# Side-chain substitutions in an antibody Fv designed against CopZ

The target is the copper chaperone CopZ from Actinomycetes, with the sequence: MAEKVTLKVLGMDCTGCEQRLGTALRRLEGVSEATADHVTGDLTLRYDPAITTRAALIERVQTAGYEVGGGSGK

The starting design is an antibody Fv: VH: EVQLVQSGAEVKKPGSSVKVSCKASGYTFTGGYIHWVRQAPGQGLEWIGEIEIVYGDTKYNQKFKDRATLTVDKSTSTAYMELSSLRSEDTAVYYCARPIELEPGVVIAVWGQGTLVTVSS VL: DIQMTQSPSSVSASVGDRVTITCKASQSVGKAVAWYQQKPGKSPKLLIYKVGFLASGVPSRFSDSGSGTDFTLTISSLQPEDFATYFCQQYLSISMTFGGGTKVEIK

Modelled complex:
């Protein structure tokens, strides 16, 4: 069953950043949707918790070169 | 200290291909993007494309999409740019570059030393 | 693609002068503009990004302003090491583009 999470991403200041993050997260096994909004800093993900974890999602954001802000959201 | 060290200058004939290497030192290739930019003699800078290090996903300037190929070899921490069907107007210094940490895809901060590619008959 | 039109193409100035370089985007880029310095035979060096964010080690005599389409780089008091070519760059879109450059020369 897919779950939805919204992460606050720091350093996402452009439409190119949205495309890069979306592509990077959709590559991760278990992620079915990844949508970024550089105006709000929101990255909205849909994922299968049987396949991946919130920690793995955050790590992928970090390896794409971005930082996840705060601990809010979960 | 992070450095990007590029392969040496090349002289090529029209119609041939060139492959420029860009080796990272001072850190391990674990994430982020490598960009490629060129500068023709006496002219400005022109973005060729980018490659994401983890999965090798690429985006290209539409001008180059049919001739440029970007790759990464993570085992040697080396990025490559190949440009085919060379013309004299491809004569330029080619740079690899990476963004600063908190602005990864939007700002280029670390530049290789450049590789001069000369295309002449 | 978003074009960046930079002016002037060159400027002659003395040490201590205030130098202003302008850049105009063909459509709004918000504040997604960076400025670079390049000396002959060297790679470009990042000076400022996101309007007002100086890169590490860049002296405070460098500043920029603008939003949308019109941007300026200012050197408040020109120093001998500042004689170089300067480029603006938009990074709003994934297809980055650069201005044509402004050569700052000693008078």
């Amino acid at each position: 069953m897919a779950e939805k999470v919204t992460l606050k991403v720091l350093g996402m200041d452009c439409t190119g950043c949205e495309q890069r993050l979306g592509t990077a997260l959709r590559r991760l096994e278990g992620v079915s949707e990844a949508t970024a909004d550089h105006v709000t800093g929101d990255l909205t993900l849909r994922y299968d918790p049987a396949i991946t974890t919130r920690a793995a999602l955050i790590e992928r954001v970090q390896t794409a070169g971005y930082e996840v802000g705060g601990g809010s959201g979960k | 200290e992070v450095q990007l060290v590029q392969s040496g200058a090349e002289v090529k004939k029209p119609g041939s291909s060139v492959k420029v290497s860009c080796k990272a030192s001072g850190y391990t290739f674990t994430g982020g993007y490598i960009h490629w930019v060129r500068q023709a003699p006496g002219q400005g800078l022109e973005w060729i494309g980018e490659i994401e290090i983890v999965y090798g996903d690429t985006k290209y300037n539409q001008k180059f999409k049919d001739r440029a190929t970007l790759t990464v070899d993570k085992s040697t921490s080396t990025a490559y740019m190949e440009l085919s069907s060379l013309r004299s107007e491809d004569t330029a210094v080619y740079y690899c570059a990476r963004p600063i940490e908190l602005e990864p895809g939007v700002v280029i901060a670390v530049w290789g030393q450049g590789t001069l590619v000369t295309v002449s008959s | 693609d978003i074009q960046m039109t930079q002016s002037p193409s060159s400027v002659s100035a003395s040490v201590g002068d205030r130098v202003t370089i302008t850049c105009k985007a063909s459509q709004s880029v918000g504040k997604a503009v960076a400025w670079y310095q390049q000396k002959p035979g060297k790679s470009p060096k990042l000076l400022i990004y996101k309007v007002g964010f100086l890169a590490s080690g860049v002296p405070s005599r460098f500043s920029d302003s603008g939003s949308g389409t019109d941007f300026t780089l200012t050197i408040s008091s020109l120093q001998p090491e500042d004689f170089a070519t300067y480029f603006c760059q938009q990074y709003l879109s994934i297809s980055m583009t650069f201005g044509g450059g402004t050569k700052v020369e000693i008078k």

The site spans helical target residues, including Thr15, Gly16, Arg20, Arg27, Arg60 and Thr63, and the loops around Asp13 and Tyr66. Acidic heavy-chain residues face the arginines, while the light chain meets the stretch from Asp13 to Arg20. Binder residues are labelled heavy-chain or light-chain, and unlabelled residues belong to CopZ. Numbering is sequential along each chain and follows no antibody scheme. All structures and outcomes are computed predictions, and no binding was measured.

Trial 1. Heavy-chain Leu102Val/Pro104Ala is predicted to make binding much weaker than in the starting design. Originally, heavy-chain Pro104 rests against Gly65 and Tyr66, and heavy-chain Leu102 grazes Gly11 and Glu67. The variant cannot be placed reliably on the target. Trimming both side chains may remove surface or reshape CDR-H3, but their effects cannot be separated.

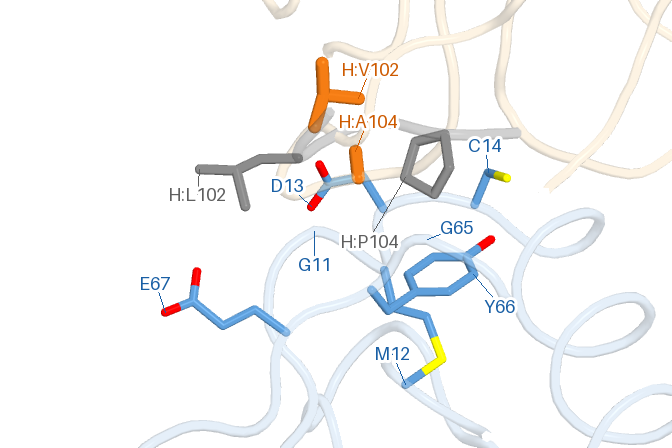
Heavy-chain Leu102Val/Pro104Ala overlaid on the earlier pose near Gly11, Gly65, Tyr66 and Glu67, with old side chains gray, new ones orange and target residues blue. Only one of the repeated predictions is pictured each time, with dashes for its possible hydrogen bonds; a bond that most other predictions lack is treated as absent in the text.

Trial 2. With heavy-chain Glu52Asp/Gly105Asp, the binder is predicted to fall far short of the best design so far. Heavy-chain Glu52 originally forms a salt bridge with Arg60, and heavy-chain Gly105 lies just within reach of Arg20 and Tyr66. The variant's pose is uncertain. A shorter acid may pair less well with Arg60, or the glycine's position may leave no room for a carboxylate.

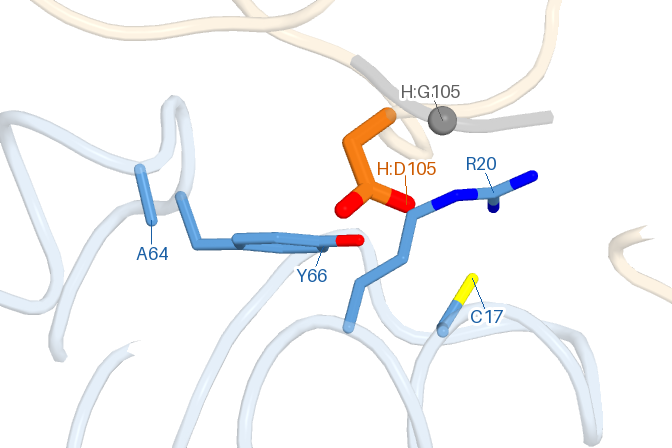
Heavy-chain Gly105Asp overlaid on the earlier pose, with Cys17, Arg20, Ala64 and Tyr66.

Trial 3. After heavy-chain Gly32Arg/Tyr33Ile, the binder is expected to hold the target far more loosely than the best design so far does. Before substitution, heavy-chain Gly32 hydrogen-bonds to Thr63, backbone to backbone, and heavy-chain Tyr33 lies against Arg20. No dependable complex emerges afterwards. Arginine may crowd the close backbone approach, while isoleucine lacks the flat ring that suits an arginine neighbour.

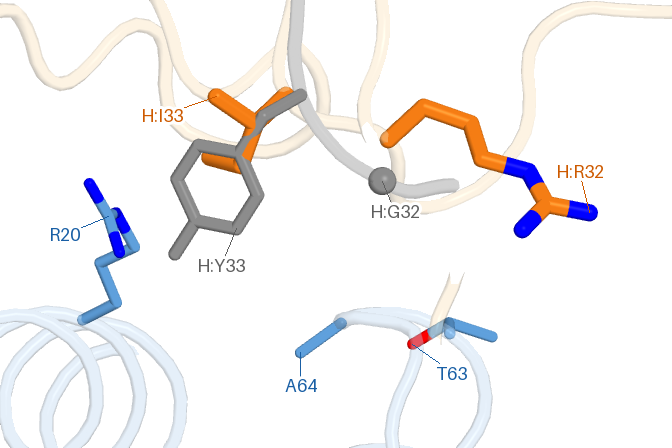
Heavy-chain Gly32Arg/Tyr33Ile overlaid on the earlier pose, with Arg20, Thr63 and Ala64.

Trial 4. Heavy-chain Glu50Asp/light-chain Lys50Arg makes predicted binding much weaker. In the best design so far, heavy-chain Glu50 forms a salt bridge with Arg20, as light-chain Lys50 does with Asp13. Both substitutions conserve charge, yet the variant has no well-defined placement, which suggests that reach or shape matters in at least one of these pairs.

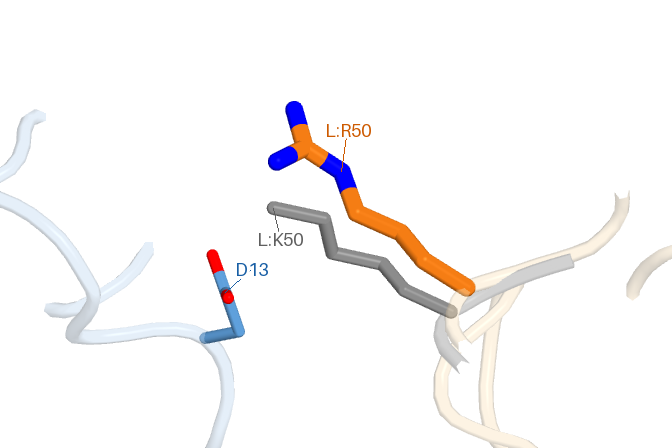
Light-chain Lys50Arg overlaid on the earlier pose, beside Asp13.

Trial 5. Assessed with heavy-chain Glu101Leu/light-chain Ser93Thr, the binder is predicted to outperform the best design so far. Old and new residues alike make only glancing contact, the heavy-chain one with Gly65 and the light-chain one with Thr15 and Gly16. Elsewhere, heavy-chain Pro104 gains contact with Gly11, and light-chain Ile94 loses its packing against Arg20. These changes do not clearly explain the gain, although removing an acid near Glu67 may help. Both substitutions are carried forward.

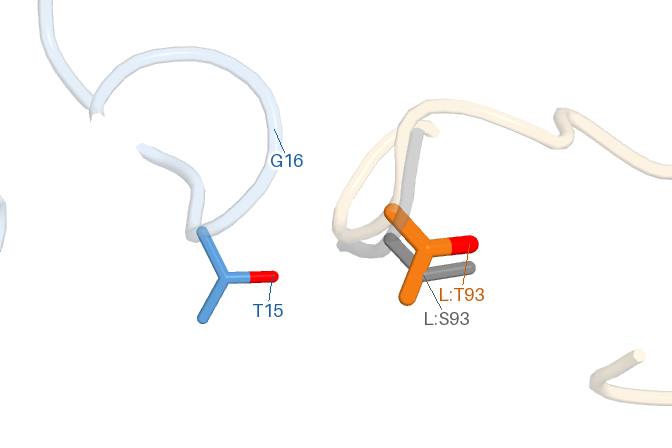
Light-chain Ser93Thr beside Thr15 and Gly16.

Trial 6. After light-chain Ala32Arg/Ile94Tyr, the modelled binder holds the target more loosely than the best design so far does. The arginine lies against Asp13 and hydrogen-bonds to its backbone, where alanine hardly reaches. The tyrosine retains contact with Gly16 and Gln19 and adds a hydrogen bond from its backbone to Arg20. The contacts leave the loss unexplained, so added hydrogen bonds alone are a poor guide.

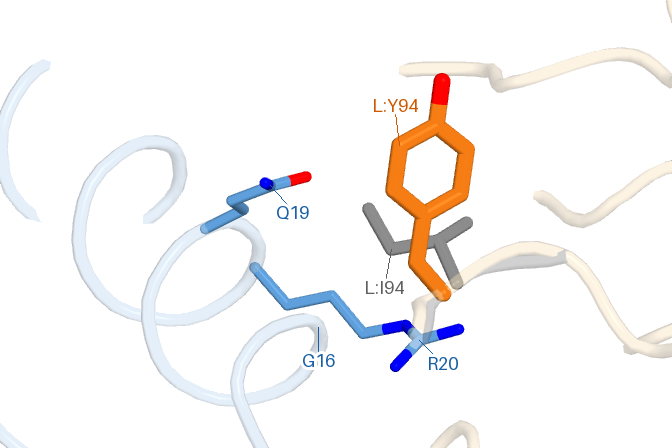
Light-chain Ile94Tyr with Gly16, Gln19 and Arg20.

Trial 7. Heavy-chain Glu50Asp/light-chain Leu92Ile makes computed binding weaker. Aspartate keeps the salt bridge to Arg20 but loses glutamate's packing against it. Isoleucine reproduces leucine's contact with Cys14 and its backbone hydrogen bonds to Thr15 and Gly16. The shorter acid is thus the likelier cause, though it is not tested alone. New contacts of heavy-chain Asp57 with Arg27 and light-chain Ile94 with Arg20 do not compensate.

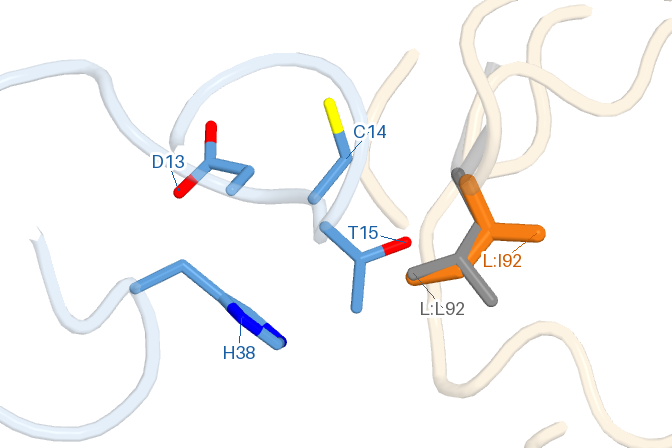
Light-chain Leu92Ile with Asp13, Cys14, Thr15 and His38.

Trial 8. With heavy-chain Val106Glu/light-chain Tyr91Met, the binder is predicted to underperform the best design so far by a wide margin. Beforehand, heavy-chain Val106 nestles against Cys17 and Arg20, and light-chain Tyr91 skims Asp13 and Cys14. The variant's contacts cannot be assigned with confidence. Burying a charge in place of valine could be costly, as could losing a ring that may support the binder's loops.

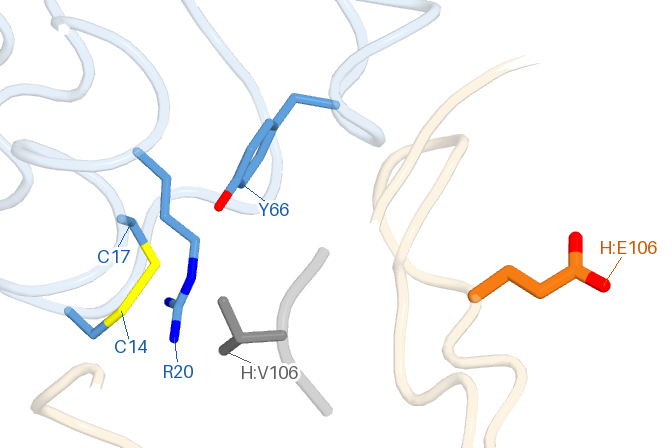
Heavy-chain Val106Glu overlaid on the earlier pose, with Cys14, Cys17, Arg20 and Tyr66.

Trial 9. After heavy-chain Pro99Met/light-chain Leu92Ile, the binder is expected to hold the target much more tightly than the best design so far does. Proline makes no consistent target contact, whereas methionine reaches Arg20. Heavy-chain Tyr33 also gains a hydrogen bond to the Arg20 backbone, and heavy-chain Asp57 and Leu101 meet Thr23 and Glu67, respectively. Heavy-chain Pro104 and Val106 draw back from Gly11 and Arg20. Since isoleucine again leaves the local contacts unchanged, the gain plausibly comes from flexible, nonpolar methionine fitting along Arg20. Both substitutions are carried forward.

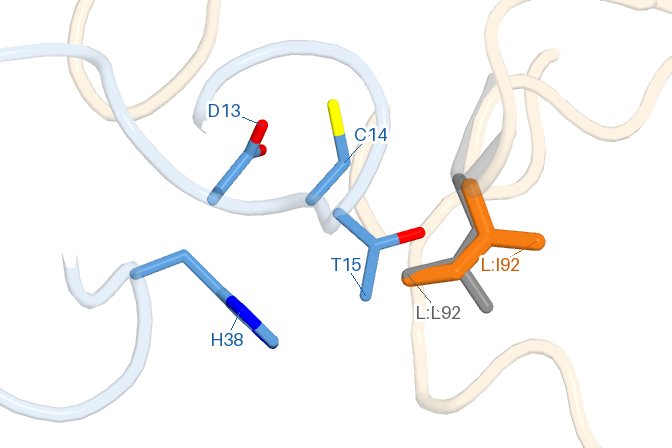
Light-chain Leu92Ile beside Asp13, Cys14, Thr15 and His38.

Trial 10. Heavy-chain His35Trp/light-chain Ile92Ser makes predicted binding much weaker. Serine keeps the backbone-to-backbone bonds with Thr15 and Gly16, but loses the Cys14 contact and a further hydrogen bond to Thr15. Heavy-chain Asp57 also leaves Thr23. Tryptophan, like histidine, only brushes Arg20. Lost nonpolar cover over Cys14 may be responsible, as may crowding by the larger ring.

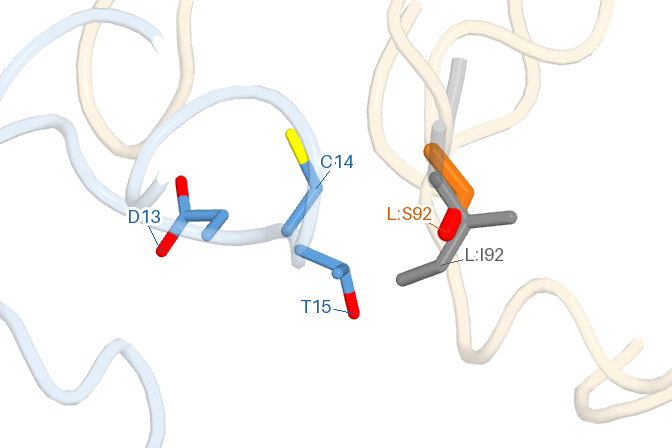
Light-chain Ile92Ser with Asp13, Cys14 and Thr15.

Trial 11. Assessed with heavy-chain Glu52Asp/Tyr55Glu, the binder is predicted to underperform the best design so far. Aspartate preserves the Arg60 salt bridge, the new glutamate pairs with Arg27, and heavy-chain Tyr33 gains contact with Ala64. However, the replaced tyrosine lies against both Arg27 and Arg60, and glutamate reaches only the former. A ring spanning these arginines may be worth more than another charge pair.

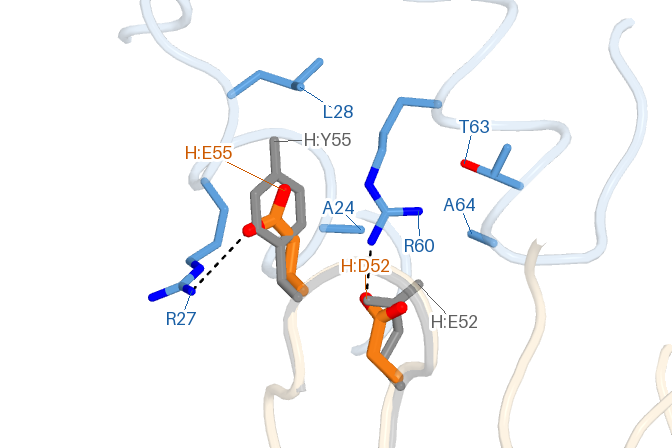
Heavy-chain Glu52Asp/Tyr55Glu with Ala24, Arg27, Arg60 and Thr63.

Trial 12. After heavy-chain Asp57Glu/Met99Trp, the modelled binder grips the target more loosely than the best design so far does. Glutamate keeps the Thr23 contact and Arg27 salt bridge but no longer lies along Arg27, while tryptophan still meets Arg20. Heavy-chain Tyr33 loses its hydrogen bond to Arg20, heavy-chain Tyr55 loses its Arg27 packing, and heavy-chain Val54 shifts from Arg60 to Thr63. One or both larger residues appear to displace their neighbours.

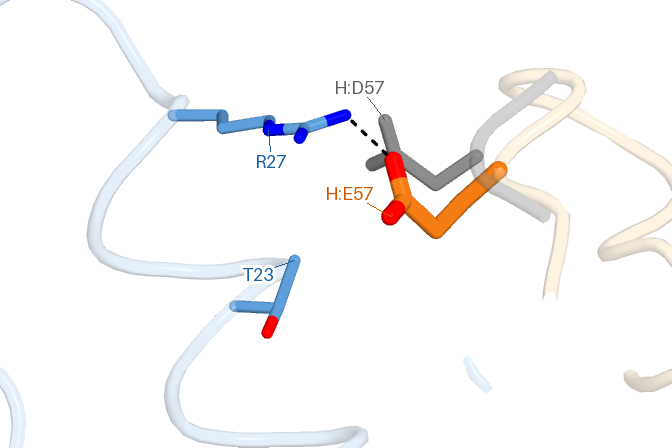
Heavy-chain Asp57Glu with Thr23 and Arg27.

Trial 13. Heavy-chain Gly32Met/light-chain Ile92Thr makes computed binding much weaker. Methionine forfeits glycine's backbone hydrogen bond with Thr63 and only skirts Thr63, Ala64 and Gly65. Threonine, smaller and more polar than isoleucine, keeps the bonds to Thr15 and Gly16 but loses Cys14. Heavy-chain Asp57 and Glu103 also part from Thr23 and Leu10, respectively. Either substitution could account for the decline.

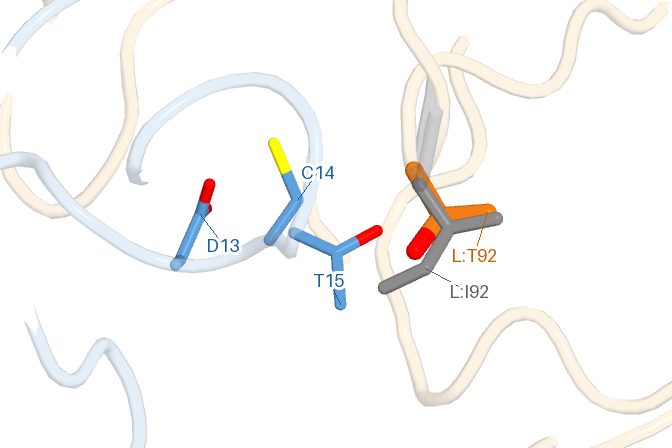
Light-chain Ile92Thr with Asp13, Cys14 and Thr15.

Trial 14. With heavy-chain Gly32Asn/Leu101Trp, the binder is predicted to perform far below the best design so far. Asparagine preserves the Thr63 backbone bond and adds contact with Gly65. Tryptophan extends leucine's Glu67 contact to Leu10 and Gly11, while heavy-chain Glu103 loses Leu10. The contacts do not account for so large a drop, although strain from replacing glycine or accommodating tryptophan is possible.

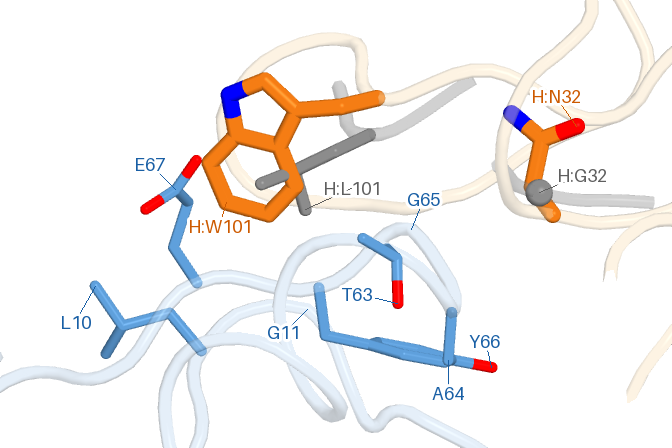
Heavy-chain Gly32Asn/Leu101Trp with Leu10, Gly11, Thr63, Gly65 and Glu67.

Trial 15. After heavy-chain Tyr33Met/Glu50Ser, the binder is expected to hold the target far more loosely than the best design so far does. Both original residues flank Arg20, tyrosine bonding to its backbone and glutamate pairing with its charge. The variant yields no trustworthy bound arrangement. Methionine lacks the hydroxyl and serine the charge, so the pair probably dismantles the setting for Arg20.

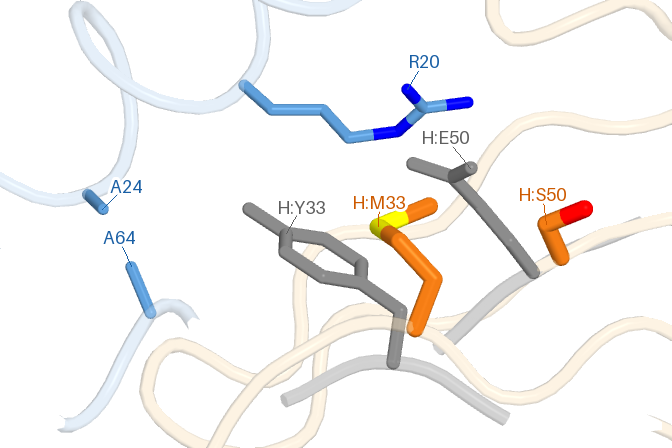
Heavy-chain Tyr33Met/Glu50Ser overlaid on the earlier pose, with Arg20, Ala24 and Ala64.

Trial 16. Heavy-chain Pro104Arg/light-chain Ile92Trp makes predicted binding stronger. Tryptophan retains the Cys14 contact and the backbone bonds to Thr15 and Gly16, and its broad ring also covers Thr15 and His38. Arginine only grazes Asp13, replacing a proline that by now scarcely reaches Gly11 and Asp13, and heavy-chain Glu103 loses Leu10. The wider aromatic surface is the likelier source of the gain, though neither substitution is isolated. Both are carried forward.

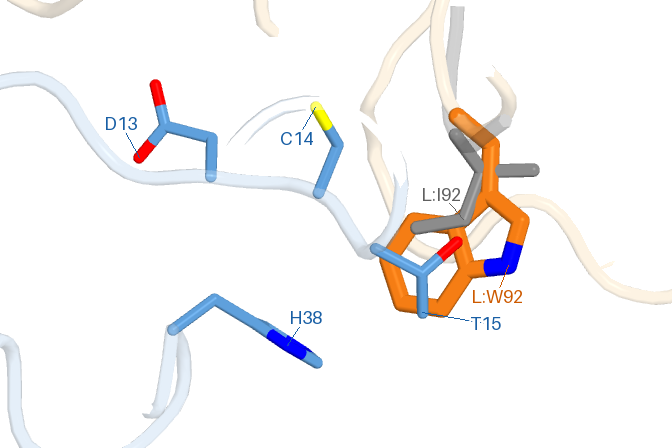
Light-chain Ile92Trp with Asp13, Cys14, Thr15 and His38.

Trial 17. Assessed with heavy-chain Glu50Tyr/light-chain Ile94Leu, the binder is predicted to fall far behind the best design so far. Tyrosine still lies against Arg20 but cannot form glutamate's salt bridge, and heavy-chain Val54 loses Arg60. Leucine matches isoleucine's contacts with Gly16, Gln19 and Arg20, which points to the missing charge as the more probable cause.

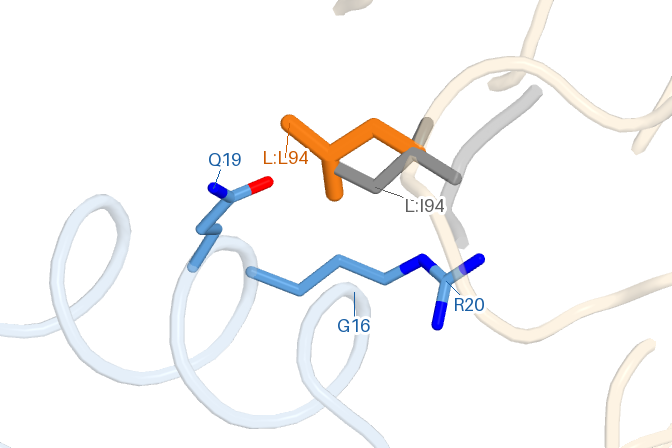
Light-chain Ile94Leu with Gly16, Gln19 and Arg20.

The best design overall is that of trial 16, which differs from the start by heavy-chain Pro99Met/Glu101Leu/Pro104Arg and light-chain Leu92Trp/Ser93Thr. Its interface is modelled with confidence, and its predicted binding is far stronger than that of the starting design.

Its sequence is: VH: EVQLVQSGAEVKKPGSSVKVSCKASGYTFTGGYIHWVRQAPGQGLEWIGEIEIVYGDTKYNQKFKDRATLTVDKSTSTAYMELSSLRSEDTAVYYCARMILLERGVVIAVWGQGTLVTVSS VL: DIQMTQSPSSVSASVGDRVTITCKASQSVGKAVAWYQQKPGKSPKLLIYKVGFLASGVPSRFSDSGSGTDFTLTISSLQPEDFATYFCQQYWTISMTFGGGTKVEIK

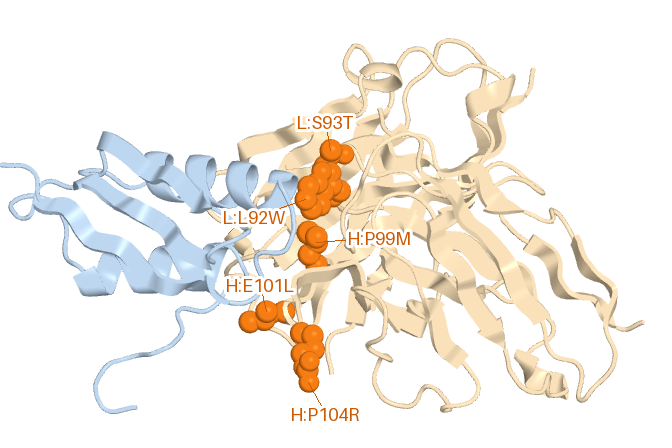
The whole final complex, with CopZ pale blue, the binder pale orange and side chains that differ from the start as orange spheres.

Taken together, the predictions favor a binder that surrounds Arg20, with a long acid at heavy-chain 50, tyrosine at heavy-chain 33, flexible methionine at heavy-chain 99 and isoleucine at light-chain 94. At Arg27 and Arg60 they favor charge combined with nonpolar surface: salt bridges from heavy-chain Asp57 and Glu52, and packing from heavy-chain Tyr55 and Val54. Light-chain 92 is best served by a large hydrophobic residue that covers Cys14, and ideally Thr15 and His38, while its backbone bonds to Thr15 and Gly16. Light-chain Lys50 pairs with Asp13, heavy-chain Gly32 approaches the Thr63 backbone, and aliphatic heavy-chain Leu101 and Val106 meet the loops bearing Gly11, Tyr66 and Glu67.

Because every trial pairs two substitutions, the cautions remain inferences. The predictions disfavor shortening or neutralizing heavy-chain Glu50, adding a side chain at heavy-chain 32, and placing a small polar residue at light-chain 92. They also go against variants with acids at heavy-chain 55, 105 or 106, or tryptophan at heavy-chain 35, 99 or 101. Added bulk appears most useful where it extends contact while leaving the existing salt bridges and backbone hydrogen bonds intact.